# Reading a binder round by round on a HEAT repeat surface

The surface that matters here is a patch of paired helices with a tryptophan standing near its middle. Greasy side chains lie around that tryptophan, arginines sit to one side, and a short acidic loop runs along the edge. It belongs to a HEAT repeat domain-containing protein from Streptomycetaceae, and the stretch shown may be one domain of a longer chain. HEAT repeats are helical pairs that stack side by side.

The binder is a 94-residue minibinder. It covers the patch mainly with its first and fourth helices, helped by its N-terminal end and by the loops next to those helices. Every structure and every effect on binding described below was computed by a prediction model; none was measured in a laboratory.

Target: MPWRCIEAAGEPGDPDTLRAALHWFGLRRRGPLERLTPLAAHPDPTVRRELVRAVQGWSTPGVADLLDGLAADPHPDVREAVADVRAL

Starting binder: MMSLAEIIKALIFTVEVLKDKPESTEEVEELVKEAKKTEDDEKAADLILEIIEKVKEILKKIMKEKGKNDSLLLEALEDQEEEAEEIKEELKKK

Predicted complex (target, then binder):
């Protein structure tokens, strides 16, 4: 993982391992939302997109607000992911 | 709630992520191949637990070198290890 992401946004985390963790939490249909919510500010849009996919269908309080914010994400792929999960 | 097959697929994904890192994944890759072939649920559960343990060992070594920005994946794997133990115990009751 290139260190460029760490320099630009402090310590945002490695996108590859974050996507893997989000994949697991999505498959389990639950996870530590308090620790996942800050990933909505991750500089890599693929992490933000995976966050949307991970929390799809969760009944945990706060998920709706998280998705509302991501619906306004500057990256079109993230906005599309929100629209996709809401169409279901 | 994950089936053994779903767990194996997610482990394959996790191992693929680790192949790009400096730690060797050769041993874990062989265990995954065996798990994919296994039709015995008890053996599959045993293999899954062994795979998770070894993936956690690899991840912990990577975390020592890069800090702790991978802690979410370790947490996810620890959660899955607990569920796999529950599945194994249920299989023994049958």
């Amino acid at each position: 993982m290139p260190w460029r992401c760490i320099e630009a946004a402090g310590e945002p985390g490695d996108p590859d391992t974050l996507r893997a963790a989000l994949h697991w939490f999505g498959l389990r249909r639950r996870g530590p939302l308090e620790r996942l919510t800050p990933l909505a500010a991750h500089p890599d849009p693929t992490v933000r997109r995976e966050l949307v996919r991970a929390v799809q269908g969760w009944s945990t309080p706060g998920v709706a607000d998280l998705l509302d914010g991501l619906a306004a994400d500057p990256h079109p792929d993230v906005r599309e992911a929100v629209a996709d999960v809401r169409a279901l | 709630m994950m089936s053994l097959a779903e767990i194996i697929k997610a482990l394959i994904f996790t191992v693929e992520v680790l192949k790009d890192k400096p730690e060797s994944t050769e041993e874990v890759e062989e265990l995954v191949k065996e798990a994919k072939k296994t039709e015995d649920d008890e053996k599959a559960a045993d293999l899954i637990l062994e795979i998770i343990e070894k993936v956690k060992e690899i991840l912990k070594k990577i975390m020592k070198e890069k800090g702790k920005n991978d802690s979410l994946l370790l947490e996810a794997l620890e959660d899955q290890e607990e569920e796999a133990e529950e599945i194994k115990e249920e299989l023994k009751k049958k």

On the target, W24 is the tryptophan, with A20, A21, F25 and L27 close by. R28 and R35 are the arginines, and D14 and D16 are the acids at the edge. Each round below compares a variant with the running best, beginning from the starting binder.

## Round 1: V15I, K68E and E75I

The affinity of the V15I, K68E, E75I variant for the target was estimated to be higher than that of the starting binder, so all three edits were carried forward. On helix 4, E75 had rested against the target's P32 and formed a salt bridge with R35; I75 lay against F25 instead. A greasy side chain plausibly suits that aromatic neighbor. The binder's D70 and D79 also picked up salt bridges, with R35 and R28. Position 15 on helix 1 and position 68 in the loop before helix 4 had no steady contact before or after, and the round cannot divide the credit.

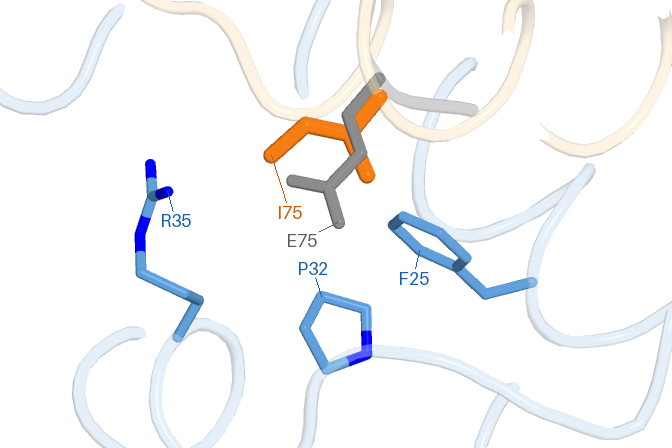
Close-up of E75I, with the old side chain in gray, the new one in orange and the target's F25, P32 and R35 in blue. Each close-up shows one of several predicted models, with close polar atoms joined by dashes; some don't hold up in repeat predictions, and the text doesn't count them.

## Round 2: F13Y and V17Q

F13Y and V17Q on the binder: predicted binding flat against the running best, which stayed as it was. Both positions are on helix 1. Y13 kept F13's place against the target's A20 and H23, as might be expected of two aromatic rings of similar size. V17 had touched D16; Q17 touched D16 and A20 and added a hydrogen bond to R19. Elsewhere, the binder's I75 lost its contact with F25 and M2 lost its contact with R28, so there were losses to set against the gains.

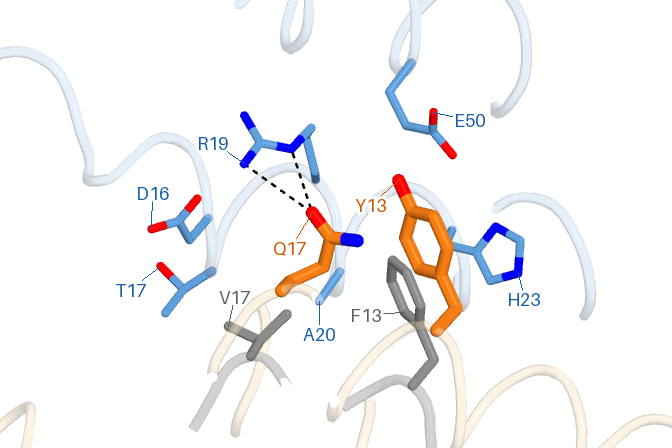
Close-up of F13Y and V17Q, with the target's D16, T17, R19, A20, H23 and E50.

## Round 3: F13K and S71E

F13K and S71E against the target: predicted favorable, and both were carried forward. The contacts do not explain why. On helix 1, F13 had lain against A20 and H23, while K13 only grazed H23. S71, at the start of helix 4, had no steady contact with the target, and neither did E71. Around them, the binder's V17 gained T17 and E68 came up against D14 despite their matching charges, while D70 lost its salt bridge with R35 and L72 lost F25. Neither edit can be credited separately.

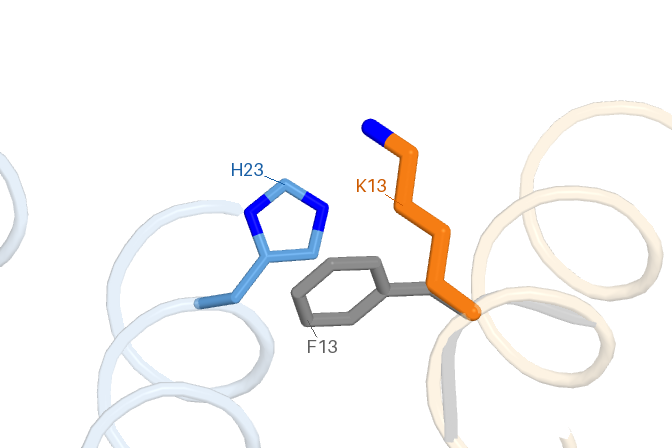
Close-up of F13K beside the target's H23, with the old binder laid onto the new pose.

## Round 4: I7F

I7F was predicted to leave the binder's hold on the target looser than the running best's, and it was dropped. I7 sits on helix 1, where it had made only marginal contact with the target's W24. F7 settled firmly against that tryptophan, so the local contact grew while the predicted binding fell. The larger ring may simply be too big for the space, though the contacts alone do not show it.

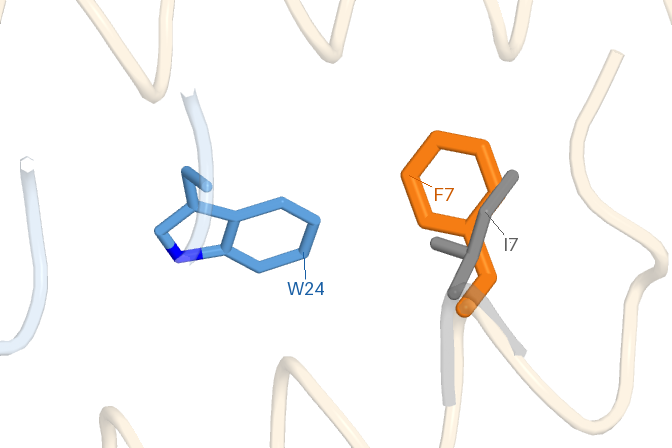
Close-up of I7F, with the target's W24.

## Round 5: M2V

The M2V variant's affinity for the target was estimated to be lower than that of the running best, and the edit was not kept. M2 lies in the loop ahead of helix 1, where its long side chain touched both W24 and L27 on the target. V2 kept L27 but lost W24, probably because valine is too short to cover both. The binder's L72, far along the chain on helix 4, also lost its contact with L18.

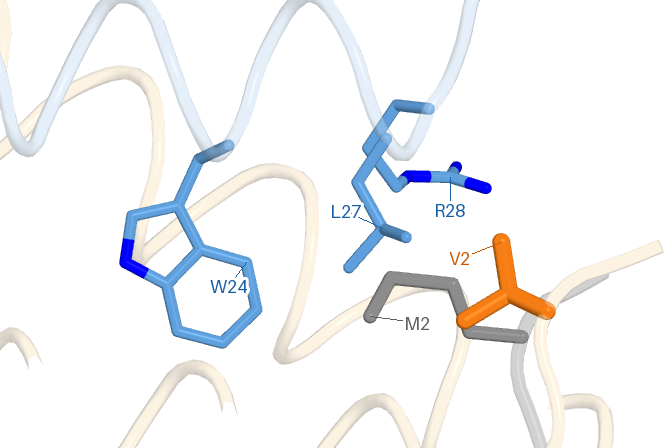
Close-up of M2V, with the target's W24, L27 and R28.

## Round 6: E83W

E83W on the binder: predicted binding down against the running best, which stayed in place. E83, on helix 4, had rested against the target's R28 and paired with it in a salt bridge. W83 still lay against R28, but the salt bridge was gone. The neighboring E82 formed a new one with R30, which did not make up the difference in the prediction. Tryptophan's sheer bulk is one plausible reason.

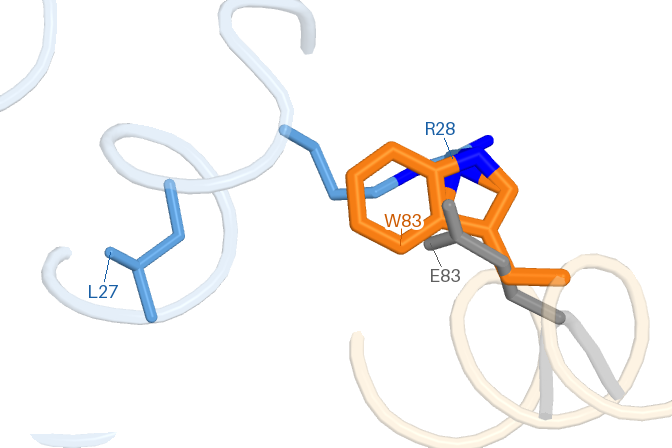
Close-up of E83W, with the target's L27 and R28.

## Round 7: A76F and Q80M

A76F and Q80M against the target: predicted strongly unfavorable, and neither was kept. Both positions face the target from helix 4. A76 had fitted against W24 and F25, and Q80 against W24. With the edits in place, the model could not settle on a pose worth trusting, so the new contacts cannot be read. Phenylalanine is much larger than alanine and may crowd the two target aromatics, but the round does not separate it from Q80M.

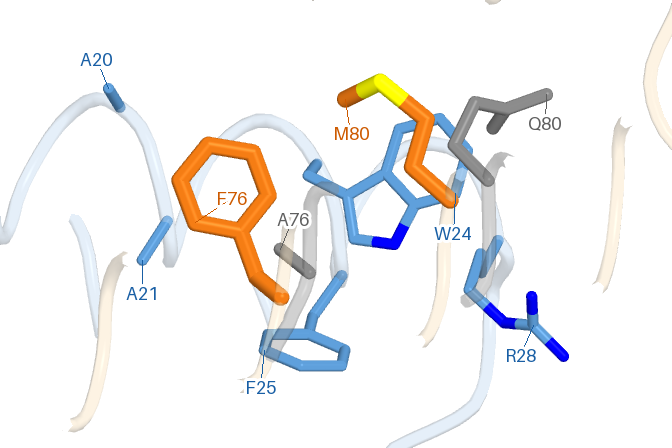
Close-up of A76F and Q80M, with the target's A20, A21, W24, F25 and R28.

## Round 8: L72I and E83Q

L72I and E83Q were predicted to leave the binder's hold on the target tighter than the running best's, and both were carried forward. On helix 4, L72 had touched the target's L18 and L36; I72 touched those and L39 too, a greasy side chain among greasy neighbors. Q83 gave up the salt bridge with R28 but kept contact with it and reached W24. The whole pose shifted: the binder's I7 and D79 now met W24, D79 with a hydrogen bond, while L11 and T14 let go of it. The gain belongs to the pair.

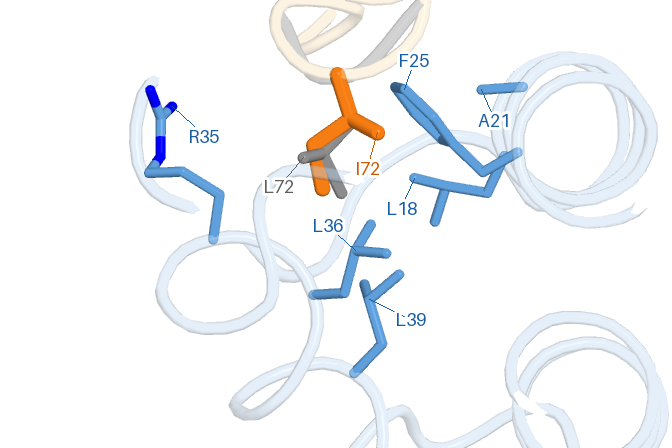
Close-up of L72I among the target's L18, A21, F25, R35, L36 and L39, with the old binder laid onto the new pose.

## Round 9: E6P and N69G

The E6P, N69G variant's affinity for the target was estimated to be far lower than that of the running best, and both edits were dropped. N69, in the loop before helix 4, had used its side chain to hydrogen-bond the target's backbone at E11. Glycine has no side chain to do this, and G69 only skimmed T17 and L18. On helix 1, E6 had made slight contact with W24 and L27, while P6 lay against L27. The pose shifted again, and M2 lost W24, L27 and R28. Which edit did more harm is unresolved.

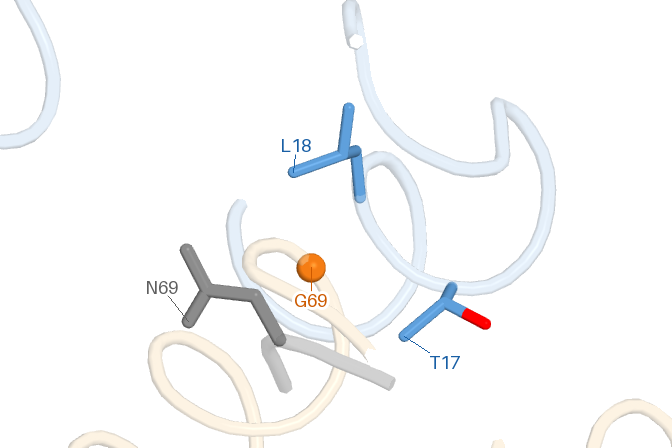
Close-up of N69G, with the target's T17 and L18 and the old binder laid onto the new pose.

## Round 10: I8L, K61R and A76S

I8L, K61R and A76S on the binder: predicted binding flat against the running best, which did not change. Position 8 on helix 1 and position 61 on helix 3 had no steady contact with the target in either version. On helix 4, S76 touched the same A21, W24 and F25 as A76 had. Serine is nearly as small as alanine, which probably lets it fit the same space. D79 no longer rested against W24.

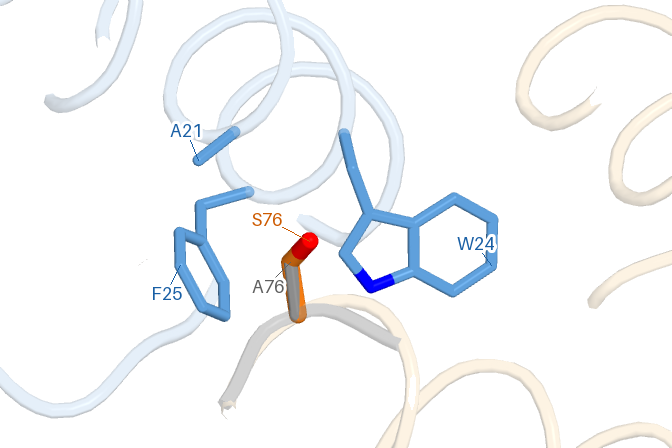
Close-up of A76S, with the target's A21, W24 and F25.

## Round 11: A10M and K13Q

A10M and K13Q against the target: no predicted effect, so the running best stood. On helix 1, A10 had touched only W24, while the longer M10 spread over H23, W24 and L27. K13 had lain against H23, and Q13 hydrogen-bonded to it. These local gains came with losses elsewhere, as the binder's L73 left A20 and D79 left its packing against R28. That trade may explain the flat result.

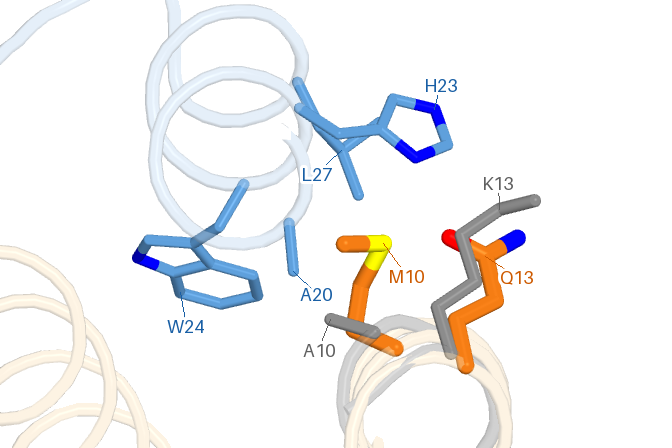
Close-up of A10M and K13Q, with the target's A20, H23, W24 and L27.

## Round 12: I7M, E68F and L73N

I7M, E68F and L73N together were predicted to leave the binder's hold on the target much looser than the running best's, and all three were dropped. L73, on helix 4, had nestled against T17, A20 and A21. N73 hydrogen-bonded the target's backbone at T17 through its side chain but lost both alanines, a poor trade if that spot favors a greasy side chain. On helix 1, M7 lost I7's contact with W24. In the loop, F68 still touched D14, without E68's matching charge. The blame cannot be divided.

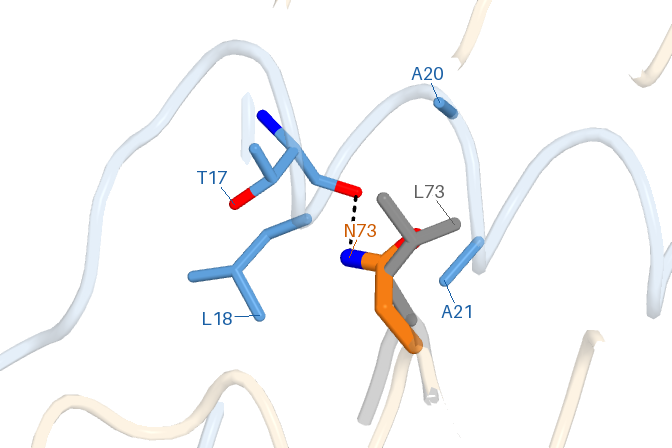
Close-up of L73N, with the target's T17, L18, A20 and A21.

## Round 13: V17A

The V17A variant's affinity for the target was estimated to be higher than that of the running best, and the edit was carried forward. As the only change in the round, it can take the credit. Position 17 is near the end of helix 1, and A17 touched the same target residues as V17 had, D16 and T17. The contacts therefore do not explain the gain; they show only that the smaller side chain gave up neither neighbor.

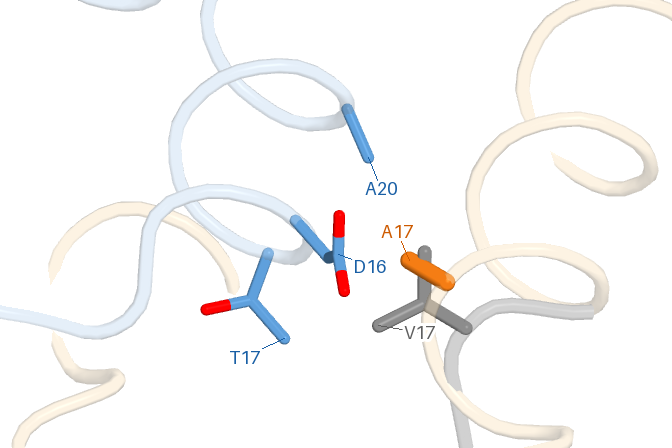
Close-up of V17A, with the target's D16, T17 and A20.

## Round 14: E6T, L73H and I75V

E6T, L73H and I75V on the binder: predicted binding far down against the running best, which was left unchanged. On helix 4, H73 hydrogen-bonded the target's backbone at T17 through its side chain and kept T17 and A21, but lost A20. Histidine's polarity may suit this greasy spot poorly. V75 rested against R35, where I75 had made light contact with F25, P32 and R35. T6 on helix 1 made the same faint contacts as E6. M2 also lost L27, and no single edit can be blamed.

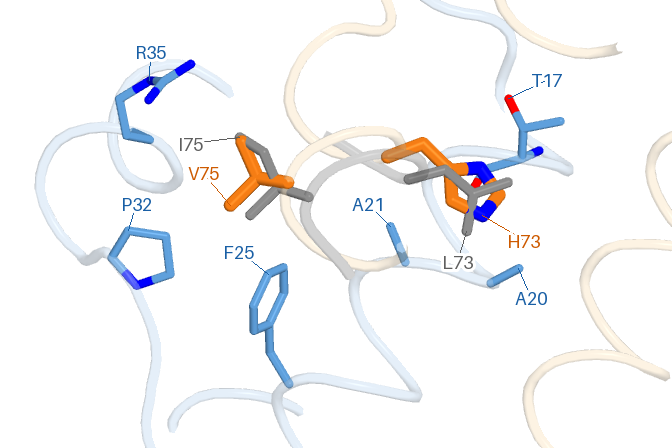
Close-up of L73H and I75V, with the target's T17, A20, A21, F25, P32 and R35.

## Round 15: K13L

K13L against the target: no predicted effect, and the running best kept its lysine. On helix 1, K13 and L13 both lay against H23. One is charged and the other greasy, so the contact with H23 seems to depend little on the charge.

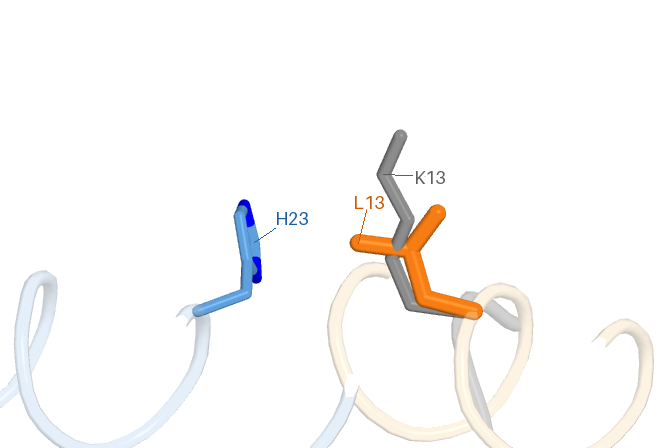
Close-up of K13L, with the target's H23.

## Round 16: E68R and D79Q

E68R and D79Q were predicted to leave the binder's hold on the target far looser than the running best's, and neither was kept. D79, on helix 4, had hydrogen-bonded to W24 and formed a salt bridge with R28. Q79 only brushed F25 and R28; without a negative charge, it could not keep the salt bridge. In the loop, R68 stayed against D14, as E68 had. I7 and Q83 also lost W24. The round does not separate the two edits.

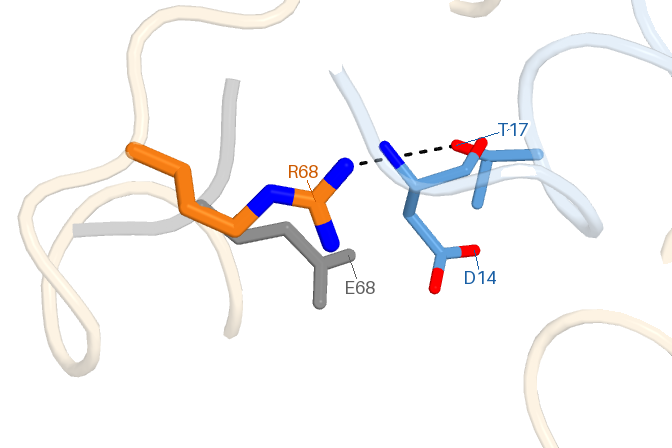
Close-up of E68R, with the target's D14 and T17.

## The best design

The overall best is the variant from round 13. It carries V15I, K68E, E75I, F13K, S71E, L72I, E83Q and V17A, and its predicted binding is far better than the starting binder's. The model is confident in the interface.

Final binder: MMSLAEIIKALIKTIEALKDKPESTEEVEELVKEAKKTEDDEKAADLILEIIEKVKEILKKIMKEKGENDEILLIALEDQEEQAEEIKEELKKK

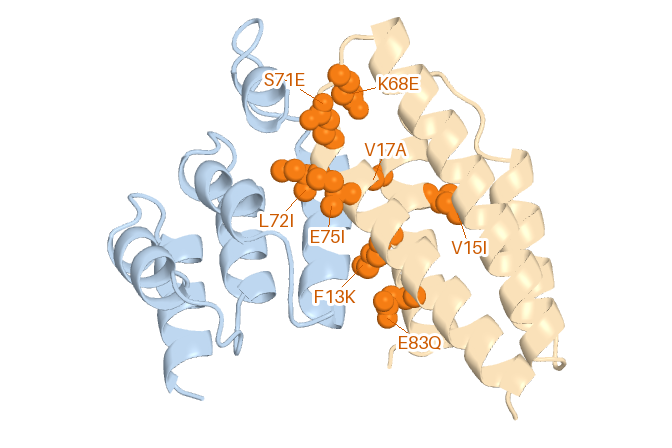
The whole final complex, with the target in pale blue, the binder in pale orange and the side chains that differ from the start as orange spheres.

## What this target wants from a binder

The predictions favor a binder built around W24. In the final design, M2, I7, A10, A76, D79, Q80 and Q83 all meet it. Position 2 wants a long, greasy side chain, since valine alone lowered the predicted binding. Position 7 did better with isoleucine than with phenylalanine. Position 76 accepts small side chains, alanine or serine; phenylalanine there is a risk, though it was tried only alongside Q80M.

Beside the tryptophan, greasy side chains look right at 72, against L18, L36 and L39, and at 73, against T17, A20 and A21. Both polar replacements at 73 came in variants predicted to be far worse, always with other edits. At 17, alanine is favored over valine.

Charge matters at the edges. An acid at 79 can pair with R28, and its loss coincided with a steep predicted drop, though E68R changed too. K21 pairs with D14. At 83, glutamine was part of a predicted gain, while tryptophan alone was unfavorable. N69 is worth keeping for its bond to the target's backbone, with the caution that N69G was tested only with E6P. Position 13 is forgiving: lysine and leucine were predicted to do equally well.

The broadest caution is that added contact is not the same as better predicted binding. F7 gained contact with W24 and lost ground, while A17 gained ground with no new contact at all.